# Fitting a minibinder to a redoxin surface

This site poses a problem of mixed chemistry. Exposed phenylalanine and leucine side chains lie near the open backbone of a glycine pair and a loop bearing arginines and a tyrosine, so one small binder faces both oily and charged surface. The target is a bacterial redoxin domain-containing protein, and the binder has 66 residues. All structures and binding outcomes here are computed predictions, not measurements.

Target sequence: MAQLPGIDVKLIRLNPEWSVENAASTALEQNLSIGEFSGKRLIITLPGAGGFCNKEFDQVKDNMDKFKGAGADEVIVVVGTDILSNAGRGLPNLFQDPDLEFAKANSLQLDGVRSRYLHRAVIAVDADGNEVNRETADLLGCRTVDALVGVAQKAFG

Starting binder: SEDPGLAKLRKLLEGVFQKVKGKSVADQFKALEKIAKKFLKENKGKGVFDAADAKILIEQILEQNN

Folding the sequences together gives this model.
């Protein structure tokens, strides 16, 4: 088993402690890497825009118990689009991959005109930061909850 | 498997691409985008995908056929 590529790449999350009341002293955005999380991590990547992505966001949000039940201590969603554009998704660990550096490290950036998109992957990472399982899917499709959960079940069960 | 509405749009766009094959990539994109926008308007509410997905499909078609 090998360490997750890009485990130290900084990703952008909206600071859950930020409010209008503390805006002068609290940063709106946080920079965190996958490596700063503890435990078993299921990483779900997608472009971040479009109807297929919208459906996937809702499926992850509405089925969080199934991912946790499959052994994921953390479920981390990574998008290629701006983090503010995704503020209302209802996911606690939703991150932007700025400049697609995480994508580049993981071979999740396509060639040519589609190189601006973060490709669809689900990656299971153990508590030591090692990648245990990975699956990719077409940009033009919506992964099922069972398919995503299955990656975690195979890796963590 | 591919979304049925997306599959129908793909087939339509591939056919239109043959008519613009000799044009610049920018002109090809514009032609395909015009057709995709019309398709989405005429098929509103019949699929999960939207204009952002259609843009990805157009780019895929252009990369696969150029």
């Amino acid at each position: 088993m090998a360490q997750l590529p890009g485990i130290d790449v900084k990703l952008i999350r909206l600071n859950p402690e930020w409010s209008v009341e503390n805006a002068a002293s609290t940063a709106l955005e946080q920079n965190l890497s996958i490596g700063e999380f503890s435990g078993k991590r299921l990483i779900i990547t997608l472009p971040g825009a479009g109807g297929f992505c919208n459906k996937e966001f809702d499926q992850v949000k509405d089925n969080m118990d199934k991912f946790k039940g499959a052994g994921a201590d953390e479920v981390i969603v990574v998008v290629g689009t701006d983090i503010l554009s995704n503020a209302g998704r209802g996911l606690p660990n939703l991150f932007q991959d700025p400049d697609l550096e995480f994508a580049k490290a993981n071979s999740l950036q396509l060639d040519g005109v589609r190189s601006r998109y973060l490709h669809r992957a689900v990656i299971a990472v153990d508590a030591d930061g090692n990648e245990v399982n990975r699956e990719t899917a077409d940009l033009l499709g919506c992964r099922t909850v069972d398919a995503l959960v299955g990656v975690a079940q195979k890796a963590f069960g | 498997s591919e979304d049925p509405g997306l599959a129908k749009l793909r087939k339509l766009l591939e056919g239109v691409f043959q008519k613009v094959k000799g044009k610049s990539v920018a002109d090809q994109f514009k032609a395909l985008e015009k057709i995709a926008k019309k398709f989405l308007k005429e098929n509103k509410g019949k699929g999960v995908f939207d204009a952002a997905d259609a843009k990805i499909l157009i780019e895929q078609i252009l990369e696969q056929n150029n």

In the starting model, binder Asp3, Leu6, Val48, Phe49 and Asp53 surround target Phe52, while binder Asp50 and Asp53 hydrogen bond to the backbone of target Gly51. From the binder's third helix, Ile56 and Leu57 reach target Leu140. Further along, Glu59, Gln60 and Glu63 face the target's arginine loop, Val113 to Tyr117. Each design is made from, and compared with, the best so far, called the template.

## The binder's loop and helices

F49V/E63F ranks worse than the starting template. Binder Phe49, in the loop before helix 3, normally rests against target Phe52, and binder Glu63 forms a salt bridge with target Arg114 and a hydrogen bond to the Val113 backbone. The mutations remove a ring from one patch and a charge from the other. Either could matter, and the design cannot be placed reliably on the target.

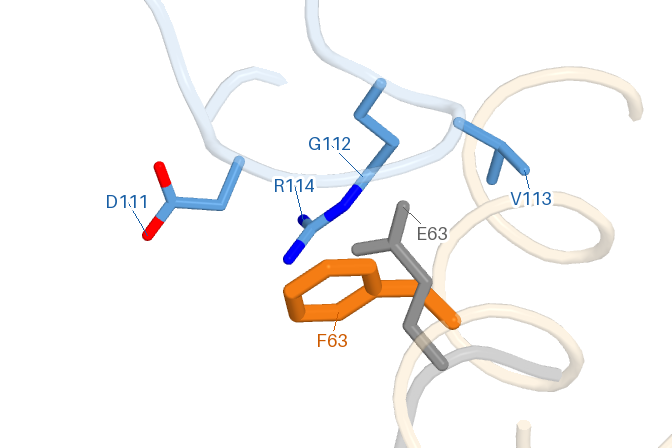
E63F overlaid on the template's pose near target Val113 and Arg114, with the old side chain gray, the new one orange and target residues blue. Only one of the repeated predictions is pictured each time, with dashes for its possible hydrogen bonds; the discussion ignores those that don't recur across predictions.

With K55Y, predicted affinity is essentially unchanged. Binder Lys55, on helix 3, sits near the similarly charged target Arg116, whereas the tyrosine finds no lasting partner. Removing that apparent repulsion brings no evident gain, so it may cost little. The template keeps its lysine.

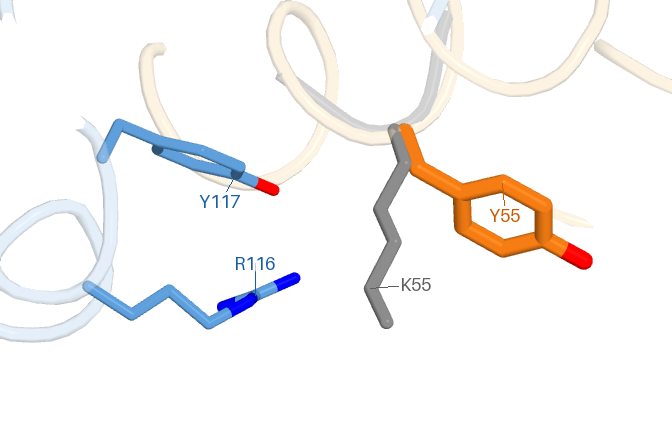
K55Y beside target Arg116 and Tyr117.

G5A/I35A is predicted to improve binding and becomes the template. Neither binder position, in helices 1 and 2 respectively, has a consistent target contact before or after, so contacts do not explain the gain. Alanine favors a helix more than glycine does and might steady helix 1, but the two mutations are not tested apart.

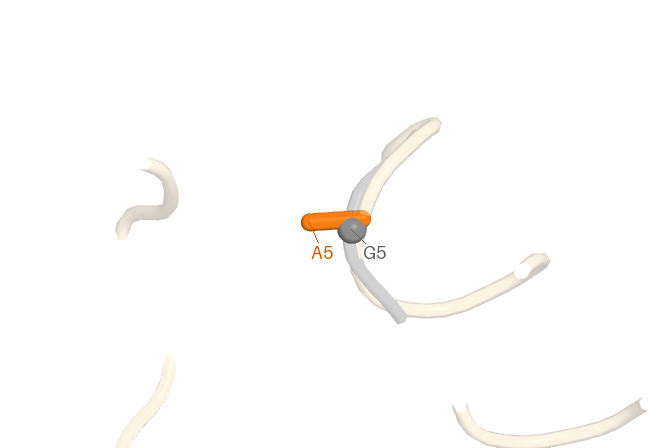
G5A, with no target residue near enough to draw.

E59L makes predicted affinity fall sharply. In the template, binder Glu59 lies against target Val113 and Tyr117, forms a salt bridge with Arg116 and hydrogen bonds to Tyr117. Leucine can make neither polar interaction, which may be why no dependable binding arrangement emerges.

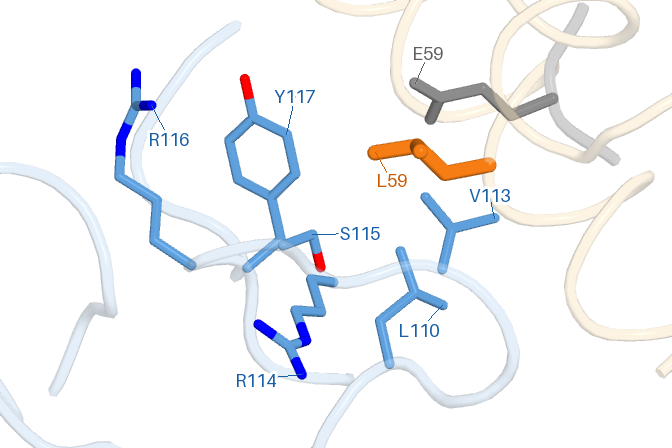
E59L facing target Val113, Arg116 and Tyr117.

The L62I design ranks better, and the mutation is carried forward. Binder position 62 belongs to helix 3, yet neither leucine nor isoleucine there stays in touch with the target. Branching closer to the backbone could adjust the binder's own packing, although the contacts offer no explanation.

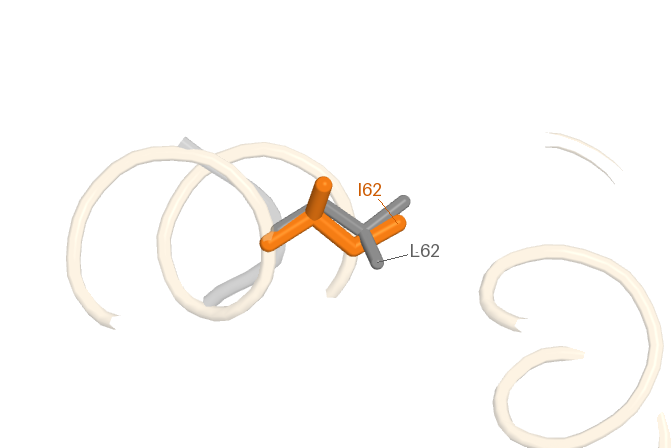
L62I, with no target residue within drawing distance.

## The glycine pair and the arginine loop

R10F/D50T is expected to reduce affinity greatly. Binder Arg10, on helix 1, only grazes target Leu140, while the loop residue Asp50 sits against target Gly50 and bonds to the Gly51 backbone. The mutant's placement is uncertain. Loss of the aspartate is a plausible cause, since a carboxylate is a good partner for an exposed backbone NH, but R10F may contribute.

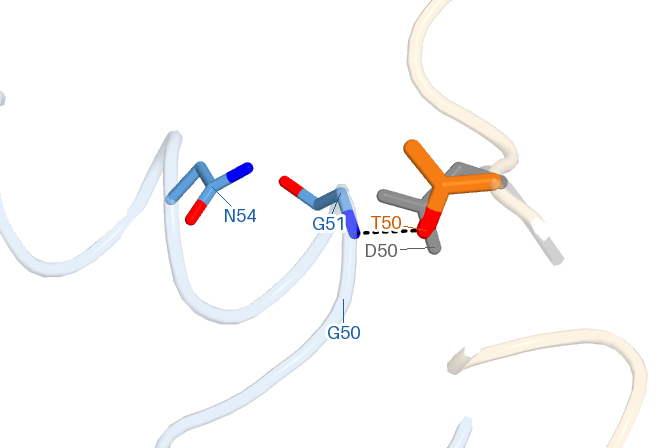
D50T near target Gly50, Gly51 and Asn54.

Predicted affinity falls with Q60E/E63N. Binder Gln60 leans on target Arg114, whereas the new glutamate only brushes Arg114 and Leu140. At binder position 63, asparagine contacts target Val113 but gives up the salt bridge to Arg114. Moving the negative charge one turn back along helix 3 apparently fails to replace the original pairing.

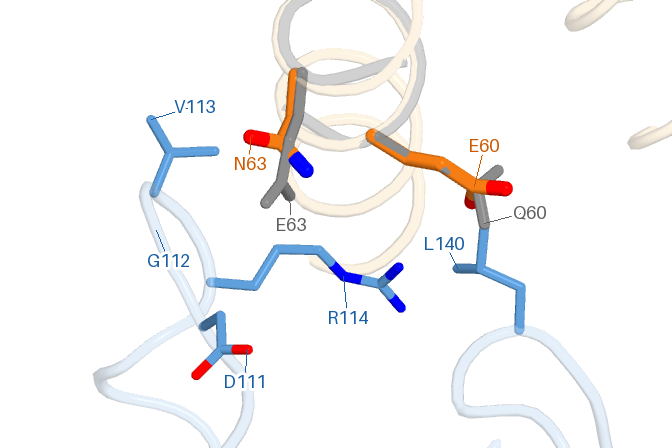
Q60E/E63N with target Val113, Arg114 and Leu140.

D50Q, on its own, ranks far worse. The glutamine touches target Gly51 and hydrogen bonds to Asn54, in place of aspartate's bond to the Gly51 backbone. Elsewhere, binder Asp53 loses a bond that the template makes to the backbone of target Phe52, and binder Glu59 loses its bond to target Tyr117. The short, charged aspartate seems to help seat helix 3, a reading that also fits the design containing D50T.

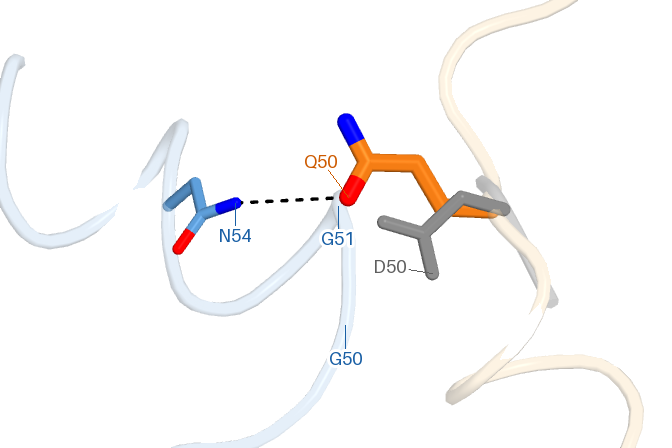
D50Q alongside target Gly50, Gly51 and Asn54.

L6F/D53L is predicted to impair binding severely. Binder Leu6, on helix 1, contacts target Phe52 and Leu140. Binder Asp53, early in helix 3, nestles against target Gly50 and Phe52 and bonds to the backbone of Gly51 and Phe52. Leucine cannot supply those bonds, and a phenylalanine at position 6 could crowd its neighbors. With both changed and no trustworthy model of the complex, their shares of the loss are unknown.

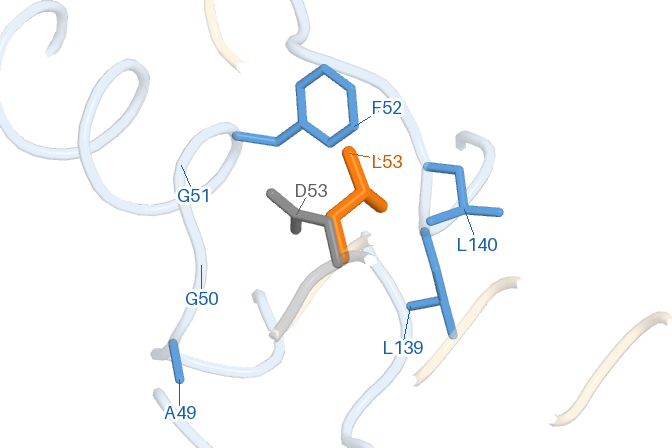
D53L superimposed on the template's pose, near target Gly50, Gly51 and Phe52.

For E59I, predicted affinity falls steeply. Isoleucine keeps glutamate's contacts with target Val113 and Tyr117 and adds Leu110, but loses the salt bridge and hydrogen bond. The interface also shifts: binder Ile56 reaches target Pro47, binder Val48 and Gln60 leave target Lys55 and Arg114 respectively, and binder Asp53 loses its bond to the target Phe52 backbone. The added nonpolar contact appears to be a poor exchange.

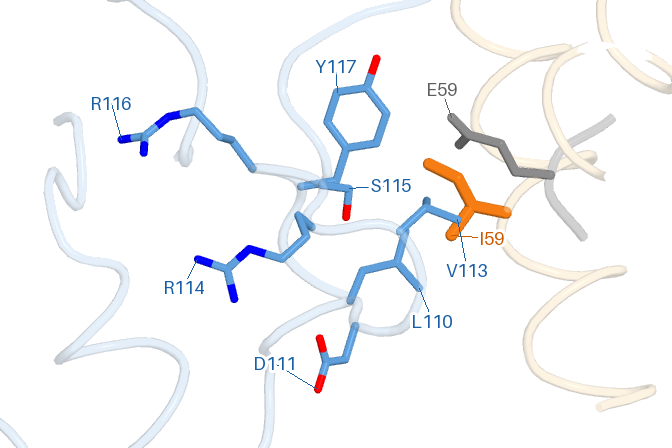
E59I among target Leu110, Val113, Arg116 and Tyr117.

## Around target Phe52 and Tyr117

F49E ranks far below the template. Binder Phe49 ordinarily meets the ring of target Phe52, and with glutamate there the complex cannot be modelled with confidence. A charged group is costly to strip of water beside a hydrophobic ring. Together with the earlier design containing F49V, this suggests that the position suits a large nonpolar side chain.

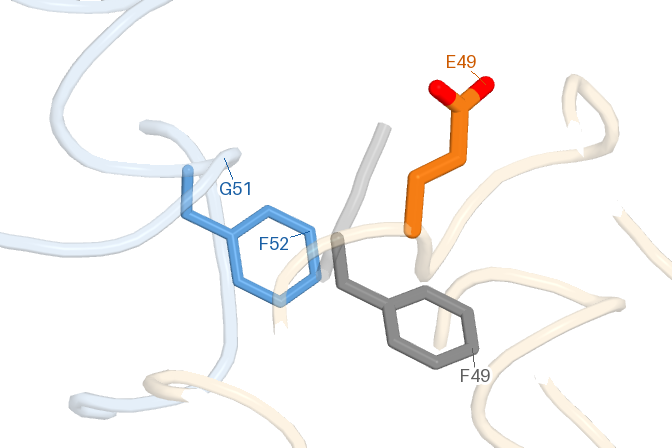
F49E laid over the template's pose beside target Gly51 and Phe52.

E59L/Q60W is expected to reduce affinity by a wide margin. Binder Leu59 still touches target Val113 and Tyr117, and Trp60 lies against target Arg114 as glutamine does. Tryptophan can stack favorably with arginine, but any such benefit seems too small to offset the loss of Glu59's polar links to target Arg116 and Tyr117.

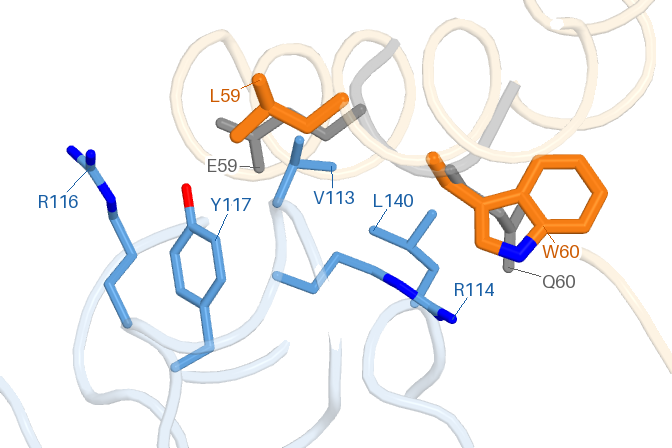
E59L/Q60W facing target Val113, Arg114, Arg116 and Tyr117.

I56Y is predicted to impair binding heavily. Binder Ile56 fits against target Tyr117, Leu139 and Leu140. Tyrosine keeps these partners, adds target Pro47 and hydrogen bonds to the backbone of target Ala49. However, binder Val48 parts from target Gly51, and binder Asp53 loses its bond to the target Phe52 backbone. The larger ring may strain the fit, though the contacts alone do not account for so large a loss.

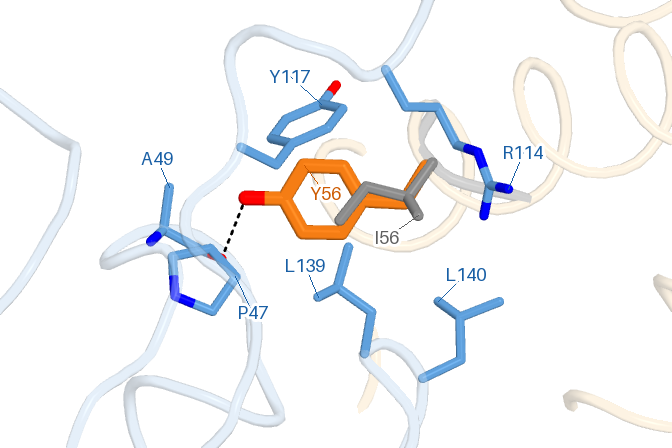
I56Y amid target Pro47, Ala49, Tyr117, Leu139 and Leu140.

V48I ranks about level with the template and is not kept. In this binder loop position, isoleucine retains valine's contacts with target Phe52 and Lys55 and drops the one with Gly51. There appears to be room for the extra carbon, but no reward for it.

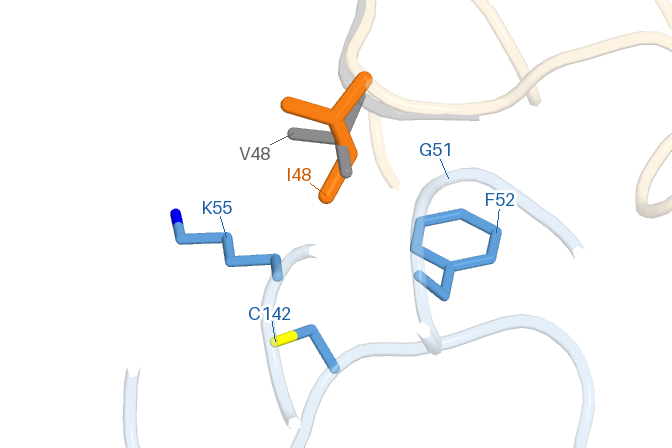
V48I next to target Gly51, Phe52 and Lys55.

Repeated on the template that now carries L62I, E59L again ranks far worse. This time the binder's leucine can be placed, and it touches only target Val113, with glutamate's links to Arg116 and Tyr117 gone. The same outcome in two backgrounds strengthens the inference that these links matter.

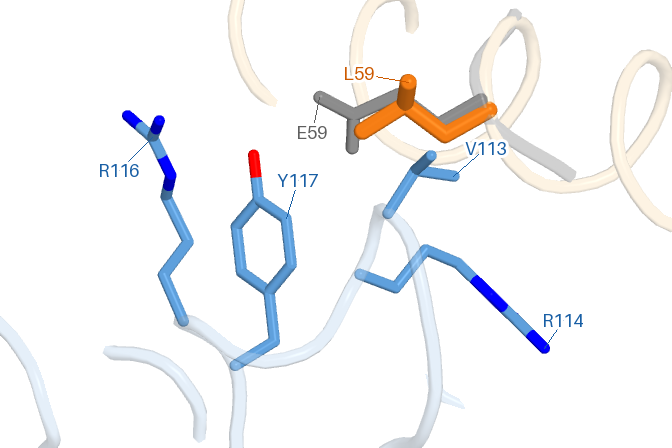
E59L with target Val113, Arg114, Arg116 and Tyr117.

## From the connecting loop along helix 3

With G47L, predicted affinity rises sharply, and this design becomes the template. Neither residue at this binder loop position holds a contact with the target. Binder Val48 even loses its contact with target Gly51, and binder Asp53 its bond to the target Phe52 backbone, so those interactions look dispensable and the contacts leave the gain unexplained. One possibility is that replacing a flexible glycine restrains the loop that presents binder Val48, Phe49 and Asp50.

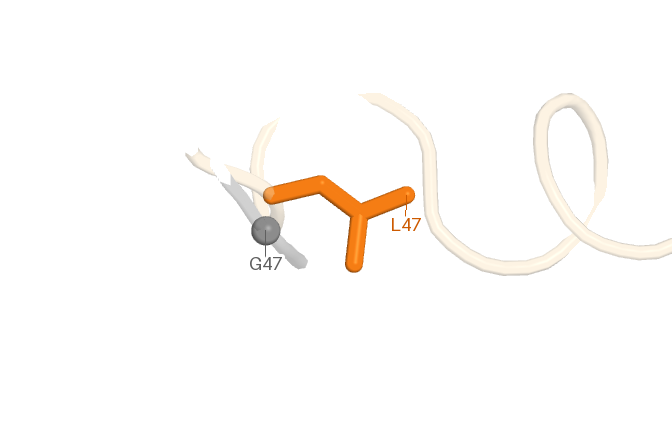
G47L, with no target residue close enough to appear.

E59K ranks far worse than the new template. Glutamate pairs with target Arg116 and bonds to Tyr117, while lysine makes no persistent contact. Binder Lys55, Gln60 and Glu63 also draw away from target Arg116, Arg114 and Val113 respectively. A positive charge facing the arginines probably pushes this stretch of helix 3 off the loop.

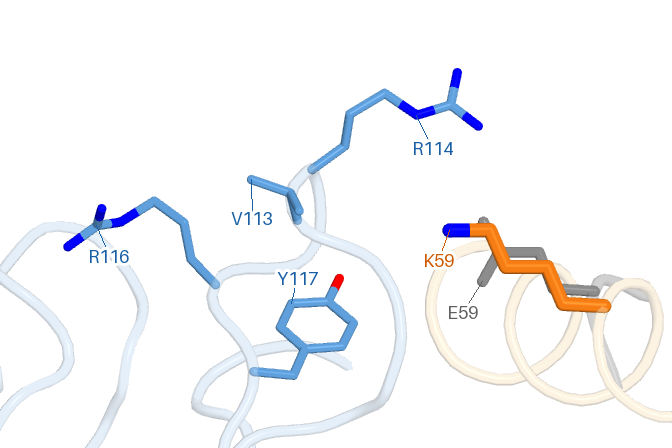
E59K opposite target Val113, Arg114, Arg116 and Tyr117.

I56D/E63N brings a large fall in predicted affinity. Binder Asp56 forms a salt bridge with target Arg114 but abandons isoleucine's contacts with Tyr117, Leu139 and Leu140. Binder Asn63 keeps neither glutamate's contact with target Val113 nor its bridge to Arg114. In addition, binder Glu59 loses its polar links and binder Lys55 moves away from target Arg116. The new charge pair seems unable to repay these losses, although neither mutation is isolated.

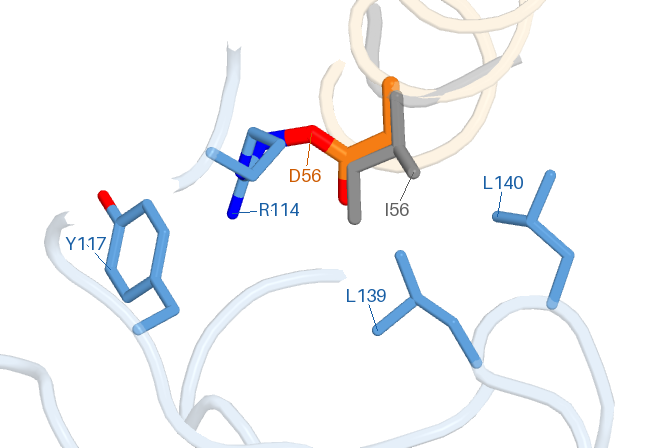
I56D near target Arg114, Tyr117, Leu139 and Leu140.

## The whole interface

The best design is G5A/I35A/G47L/L62I. It ranks far better than the start, and its interface is predicted with confidence.

Final binder: SEDPALAKLRKLLEGVFQKVKGKSVADQFKALEKAAKKFLKENKGKLVFDAADAKILIEQIIEQNN

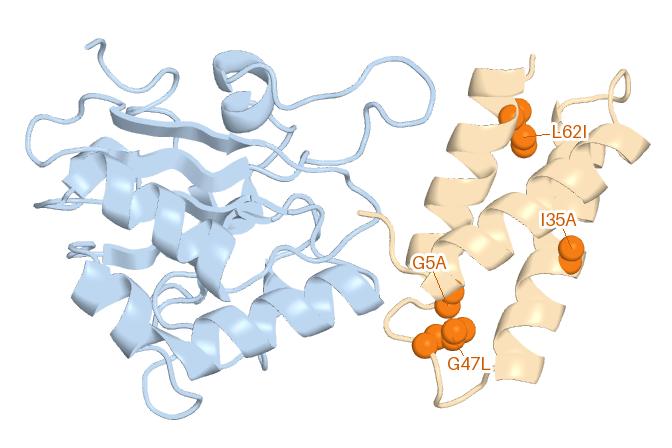
The final complex, with the target pale blue, the binder pale orange and side chains that differ from the start as orange spheres.

None of the retained mutations makes a steady contact with the target. The predictions therefore favor preserving the binding face and adjusting the scaffold around it, perhaps because this holds the contacting side chains in place.

On the target's hydrophobic patch, they favor a large nonpolar residue such as binder Phe49 against target Phe52, and a compact aliphatic one such as binder Ile56 against target Tyr117, Leu139 and Leu140. Binder Leu6 and Leu57 add to this surface in the model, and position 48 accepts valine or isoleucine. At the target's glycine pair, they favor the short carboxylates of binder Asp50 and probably Asp53, both bonded to the Gly51 backbone. At the arginine loop, the clearest preference is for binder Glu59, which engages target Arg116 and Tyr117 together. Binder Gln60 and Glu63 appear to suit target Arg114, on the weaker evidence of paired mutations.

The predictions disfavor a nonpolar or positive residue at binder position 59, an acid at 49 and probably at 56, a tyrosine at 56, and a longer, neutral side chain at 50. In these models, new contacts do not compensate for displacing well-matched ones.